# Designing an antibody Fv against a RidA family protein

Target, a RidA family protein from Actinomycetota: MVQPAGHYELYTTEQGWVFVSGQTGEDGDRLAPDLSAQTAQAIRNIATILEGAGASLEDVKKTTCFLANIDDFAEFNAAYARGMGTAKPARSTVGVAGLPDGALVEIEAWAFLRQ

Starting design, numbered sequentially along each chain: VH: QVQLQESGPGLVKPSETLSLTCTVSGGSVNAPNTQNGWIRQPPGKGLEWIGSITDSGITLYNPSLKSRVTISVDTSKNQFSLKMNSMTAADTAVYYCARRELKAKRRGFGPRPIVKEYWGQGTLVTVSS VL: QSALTQPPSVSGAPGQRVAISCTGSSADIGGVFNVHWYQQLPRTAPKLLIYGTTNRPSGVPDRFSGSQSGTSASLVITGLQPEDEADYFCQSRERREKFKVFGTGTKVTVL

Every structure and outcome here is a computed prediction, with no laboratory measurement behind it.

## 1. Heavy N33H

With heavy N33H, does the binder hold the target more firmly?

Result: Yes, more firmly, in the prediction. Heavy Asn33 rests against target Tyr11 and hydrogen-bonds to it. Histidine keeps that packing, bonds to the tyrosine's backbone and also reaches target Glu9. The ring probably helps by covering more surface while remaining polar. This becomes the working design.

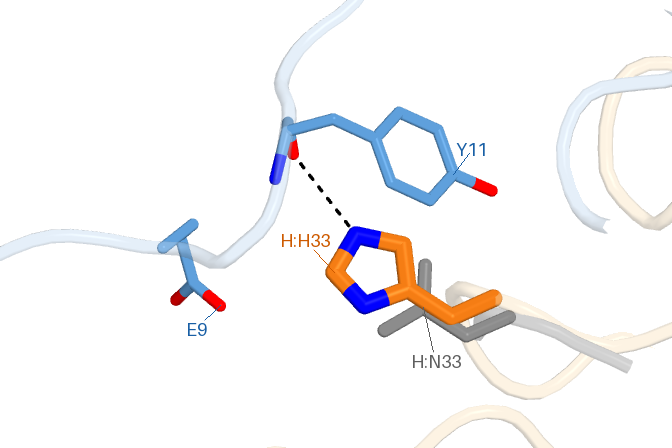
Heavy N33H beside target Glu9 and Tyr11, with the old side chain gray, the new one orange and target residues blue. Throughout, dashed lines are the polar contacts of just the one model drawn; only those that persist from model to model count as bonds in the text.

## 2. Heavy K105H + light H36N

Is heavy K105H + light H36N predicted to improve on the working design?

Result: No, they are roughly equal. Heavy 105 trades its salt bridge with target Asp29 for a hydrogen bond, and light 36 nearly loses touch with target Glu51. Light Lys100 gains a salt bridge to that glutamate, which may compensate. Neither mutation is kept.

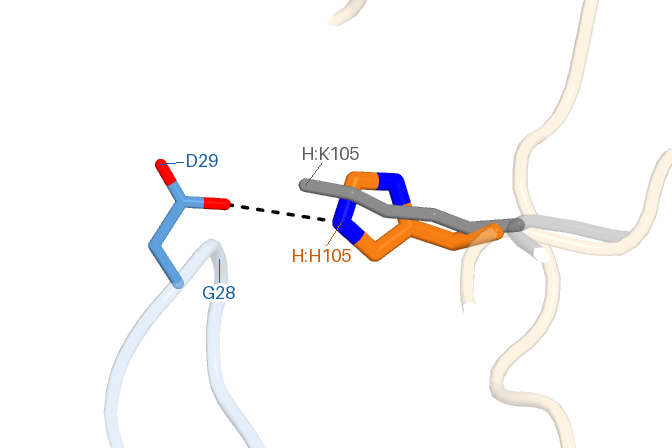
Heavy K105H beside target Gly28 and Asp29.

## 3. Light G52F

With light G52F, is binding tightened or loosened?

Result: Loosened, by the look of the prediction. Light Gly52 only grazes the target, whereas phenylalanine lies against Ala47, Thr48 and Glu51 on a target helix. Light His36 stops packing against that glutamate, so the ring may be crowding its neighbours. Glycine stays.

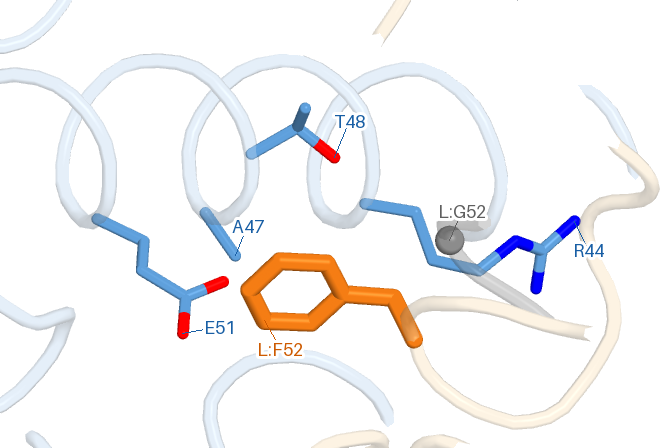
Light G52F beside target Arg44, Ala47, Thr48 and Glu51.

## 4. Heavy N30G + heavy R106E

What verdict would you give heavy N30G + heavy R106E?

Result: Neutral; predicted binding is flat. Heavy 30 makes no lasting contact in either form. Heavy 106 hydrogen-bonds to the backbone of target Gly6 even with its charge reversed, suggesting that positive charge is dispensable there. The working design is unchanged.

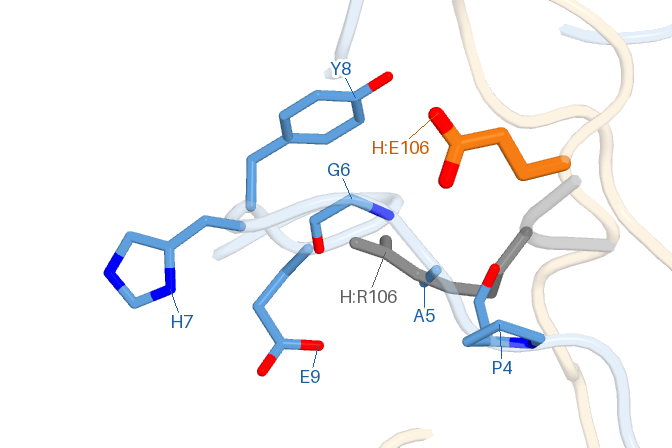
Heavy R106E beside target Ala5, Gly6 and Tyr8.

## 5. Heavy R106N + heavy F109S + light F33S

What does heavy R106N + heavy F109S + light F33S do to binding?

Result: Nothing notable; modelled binding holds steady. Heavy Asn106 shifts to target Pro4 and Ala5, and heavy Ser109 hydrogen-bonds to target Glu26 and Asp101. Light 33 loses its packing against target Ile43, Arg44 and Gly83, but light Val32 takes over the first two. Gains and losses may cancel, and none of the mutations is retained.

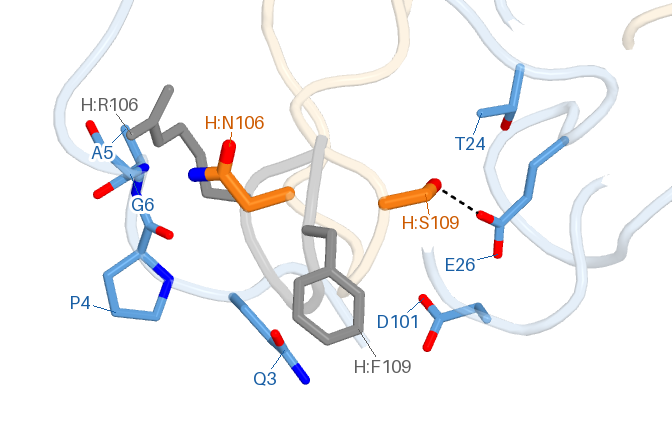
Heavy R106N + heavy F109S beside target Pro4, Ala5, Glu26 and Asp101.

## 6. Heavy R107S + heavy P111I

Before heavy R107S + heavy P111I goes on an order sheet, does it hurt binding?

Result: No, it is predicted to help. Heavy 107 leaves target Val2 and hydrogen-bonds to target Glu26. Heavy Ile111 preserves the proline's hydrophobic contacts with target Tyr8 and Leu10 and its backbone bond to target Gln23. Between them, heavy Phe109 moves from target Tyr8 and Pro100 toward Thr24, Glu26 and Arg30. The loop may sit better, though neither mutation can be credited alone. Both are carried forward.

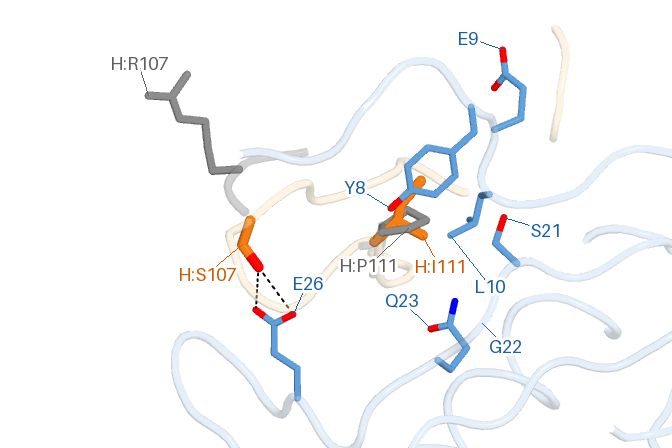
Heavy R107S + heavy P111I beside target Tyr8, Leu10, Gln23 and Glu26.

## 7. Heavy F109R + light G30D + light R93L

Does heavy F109R + light G30D + light R93L give a firmer hold?

Result: Yes, the computed hold is firmer. Where heavy Phe109 packs against target Glu26 and Asp101, arginine forms salt bridges with both, a natural match for an acidic patch. Light Asp30 reaches target Gly85 and Thr86, where glycine has no stable contact. Light Leu93 gives up a hydrogen bond to the backbone of target Ala55 but lies against target Glu51 and Ser56. Their contributions cannot be separated, and all three join the working design.

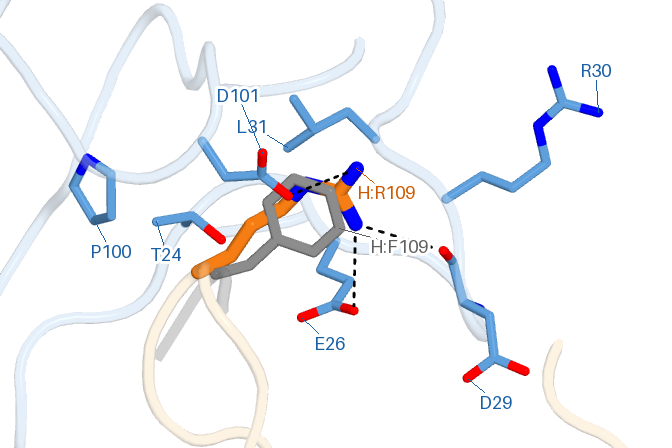
Heavy F109R beside target Glu26, Asp29, Leu31 and Asp101.

## 8. Heavy L102Q

Would you expect heavy L102Q to be an improvement?

Result: No, it is predicted to be roughly equal. Like leucine, glutamine rests against target Leu10 and Ile49. It loses contact with target Gly52 but hydrogen-bonds to the isoleucine's backbone. An uncharged side chain of similar size apparently serves as well. Leucine stays.

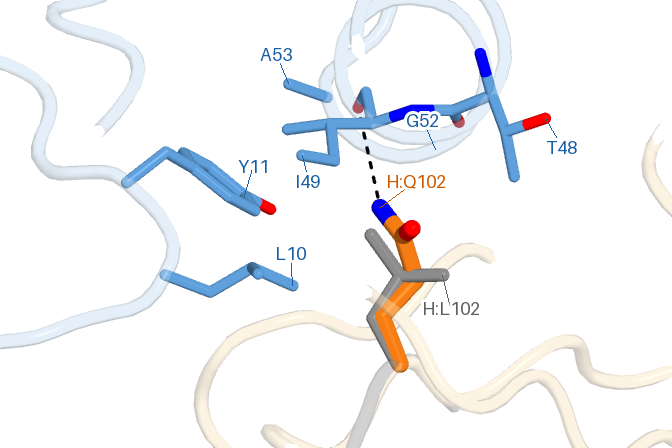
Heavy L102Q beside target Leu10, Ile49 and Gly52.

## 9. Heavy S107R + heavy R109L + light R96K

Does heavy S107R + heavy R109L + light R96K tighten or loosen binding?

Result: Seemingly neither, as modelled. Heavy 107 and light 96 only skim the target before and after. Heavy Leu109 gives up both salt bridges and settles against target Pro100, while light Phe33 gains contacts as light Val32 loses them. The contacts do not clearly explain why losing the bridges costs so little. The working design stands.

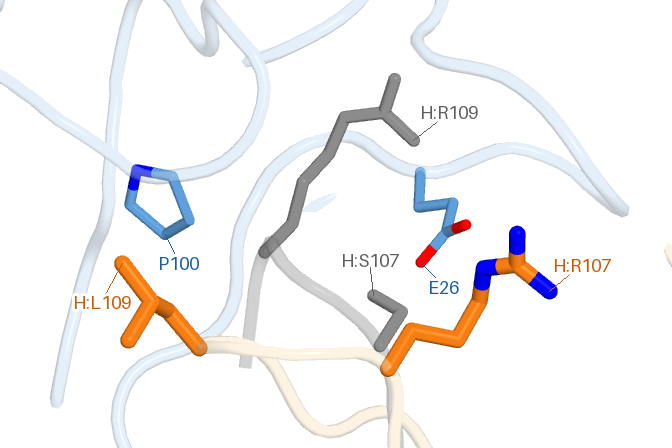
Heavy S107R + heavy R109L beside target Glu26 and Pro100, with the old binder laid onto the new pose.

## 10. Heavy L60S + light N55T + light R96K

How would you judge heavy L60S + light N55T + light R96K?

Result: Neutral; computed binding is level. Light Thr55 gains a hydrogen bond to target Asp27, and light Lys96 leans on target Glu58. Perhaps offsetting this, heavy 60 loses contact with target Gly54, and heavy Arg112 loses its salt bridge to target Glu26. Nothing is carried forward.

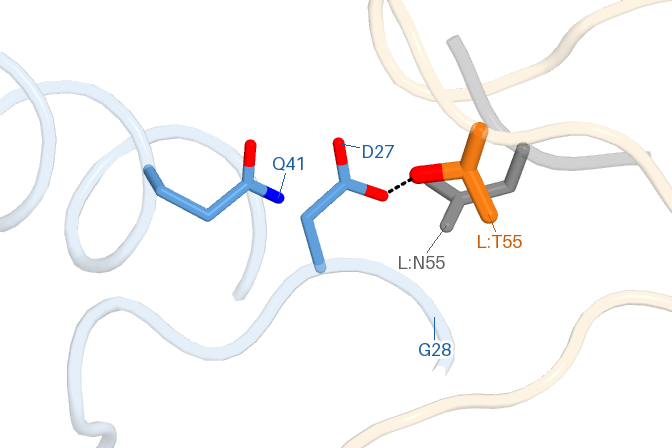
Light N55T beside target Asp27, Gly28 and Gln41.

## 11. Heavy R100K

What effect does heavy R100K have on binding?

Result: Little; predicted binding holds steady. Lysine preserves the salt bridge to target Glu51, suggesting that either positive side chain suffices. Arginine stays.

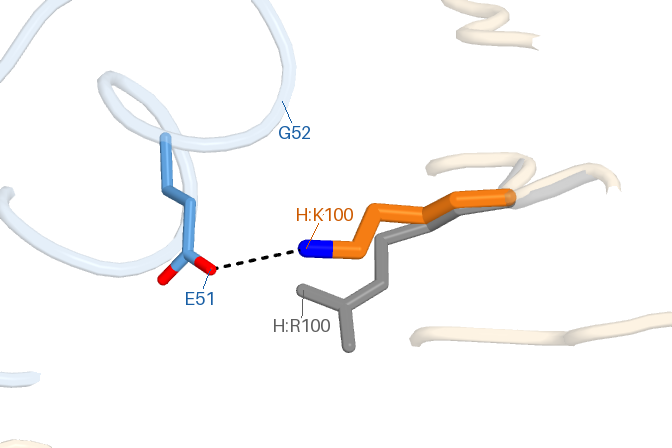
Heavy R100K beside target Glu51 and Gly52.

## 12. Heavy R112H

Does heavy R112H hurt binding?

Result: No, the prediction is essentially neutral. Heavy Arg112 forms salt bridges with target Glu26 and Asp29. Histidine loses both but still touches the glutamate and hydrogen-bonds to target Thr24. Heavy Lys105 picks up the aspartate, possibly cushioning the loss. The mutation is not kept.

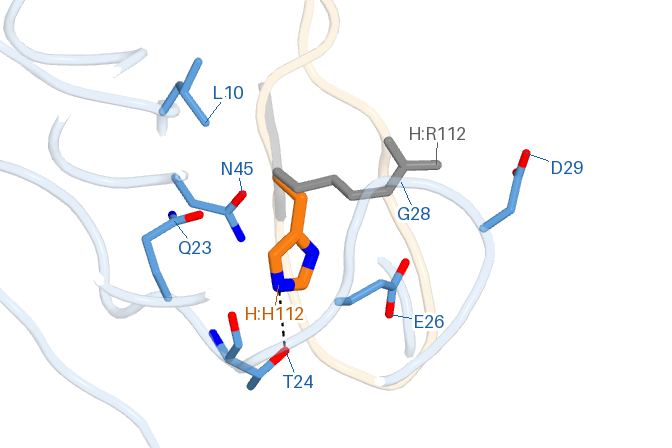
Heavy R112H beside target Thr24, Glu26 and Asp29.

## 13. Heavy K105E + light K98Y

With heavy K105E + light K98Y, is the target held more firmly?

Result: No, about as firmly as before, by prediction. Heavy Lys105 hardly reaches target Asp29, so glutamate has little contact to lose. Light 98 loses its salt bridge to target Asp59, but tyrosine lies along target Glu51, Gly54 and Ala55 and bonds to the glutamate's backbone, apparently an even trade. Neither mutation is retained.

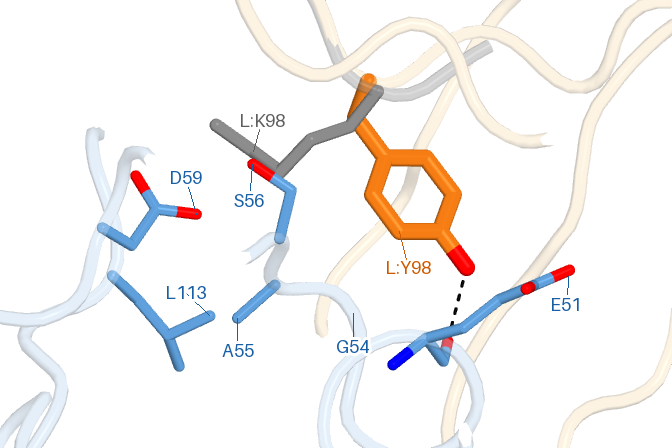
Light K98Y beside target Glu51, Gly54, Ala55 and Asp59.

## 14. Heavy L102K + heavy S107V + light N34S

Is binding tightened or loosened by heavy L102K + heavy S107V + light N34S?

Result: Loosened, according to the prediction. Heavy Lys102 leaves hydrophobic target Leu10 and Ile49 and forms a salt bridge with target Glu51. Light Ser34 loses asparagine's hydrogen bond to target Thr48 and most of its contact with target Arg44. Heavy Val107 adds packing against target Glu26 and Asp29. Either loss could explain the decline, but no mutation is isolated. All three are dropped.

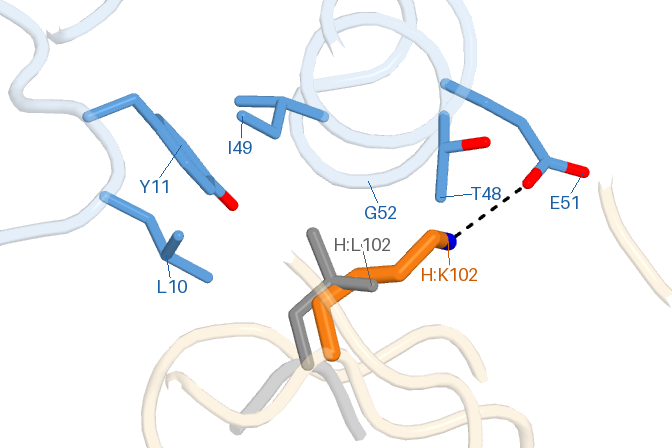
Heavy L102K beside target Leu10, Ile49 and Glu51.

## What does this target want from a binder?

The best overall is design 7, which carries heavy N33H + R107S + F109R + P111I and light G30D + R93L. It is predicted to bind far better than the starting design, with a confidently modelled interface.

Final design: VH: QVQLQESGPGLVKPSETLSLTCTVSGGSVNAPHTQNGWIRQPPGKGLEWIGSITDSGITLYNPSLKSRVTISVDTSKNQFSLKMNSMTAADTAVYYCARRELKAKRSGRGIRPIVKEYWGQGTLVTVSS VL: QSALTQPPSVSGAPGQRVAISCTGSSADIDGVFNVHWYQQLPRTAPKLLIYGTTNRPSGVPDRFSGSQSGTSASLVITGLQPEDEADYFCQSLERREKFKVFGTGTKVTVL

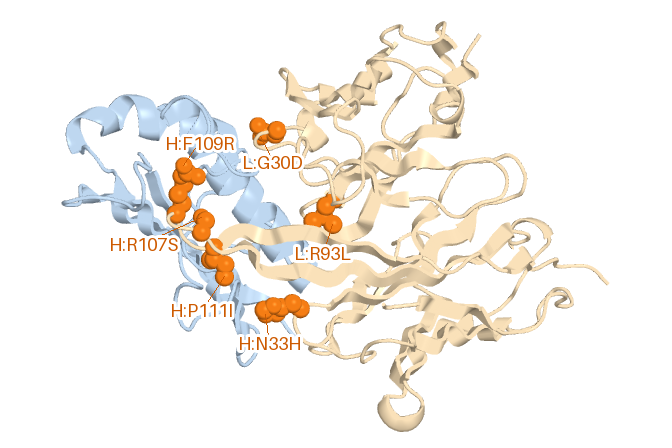
The whole final complex, with the target pale blue, the binder pale orange and side chains that differ from the start as orange spheres.

The predictions favor uncharged packing around target Tyr8, Leu10 and Ile49, supplied by heavy Leu102, Ile111 and Pro113, with glutamine acceptable at heavy 102. Beside target Glu9 and Tyr11 they favor histidine over asparagine at heavy 33, the only gain traced to a single mutation.

The target's acidic residues meet positive partners in the favored design: heavy Arg100, or lysine, at Glu51; heavy Arg109 and Arg112 around Glu26, Asp29 and Asp101; and light Arg95 and Lys98 at Glu58 and Asp59. The charges at heavy 109, heavy 112 and light 98 each appear replaceable when other contacts form. Heavy Ser107, light Asp30 and light Leu93 belong to favorable combinations, though their individual worth is unknown.

The predictions argue against a bulky ring at light 52, where glycine fares better beside the target helix. More tentatively, they argue against putting a charge at heavy 102 or shortening light Asn34, the hydrogen-bond partner of target Thr48.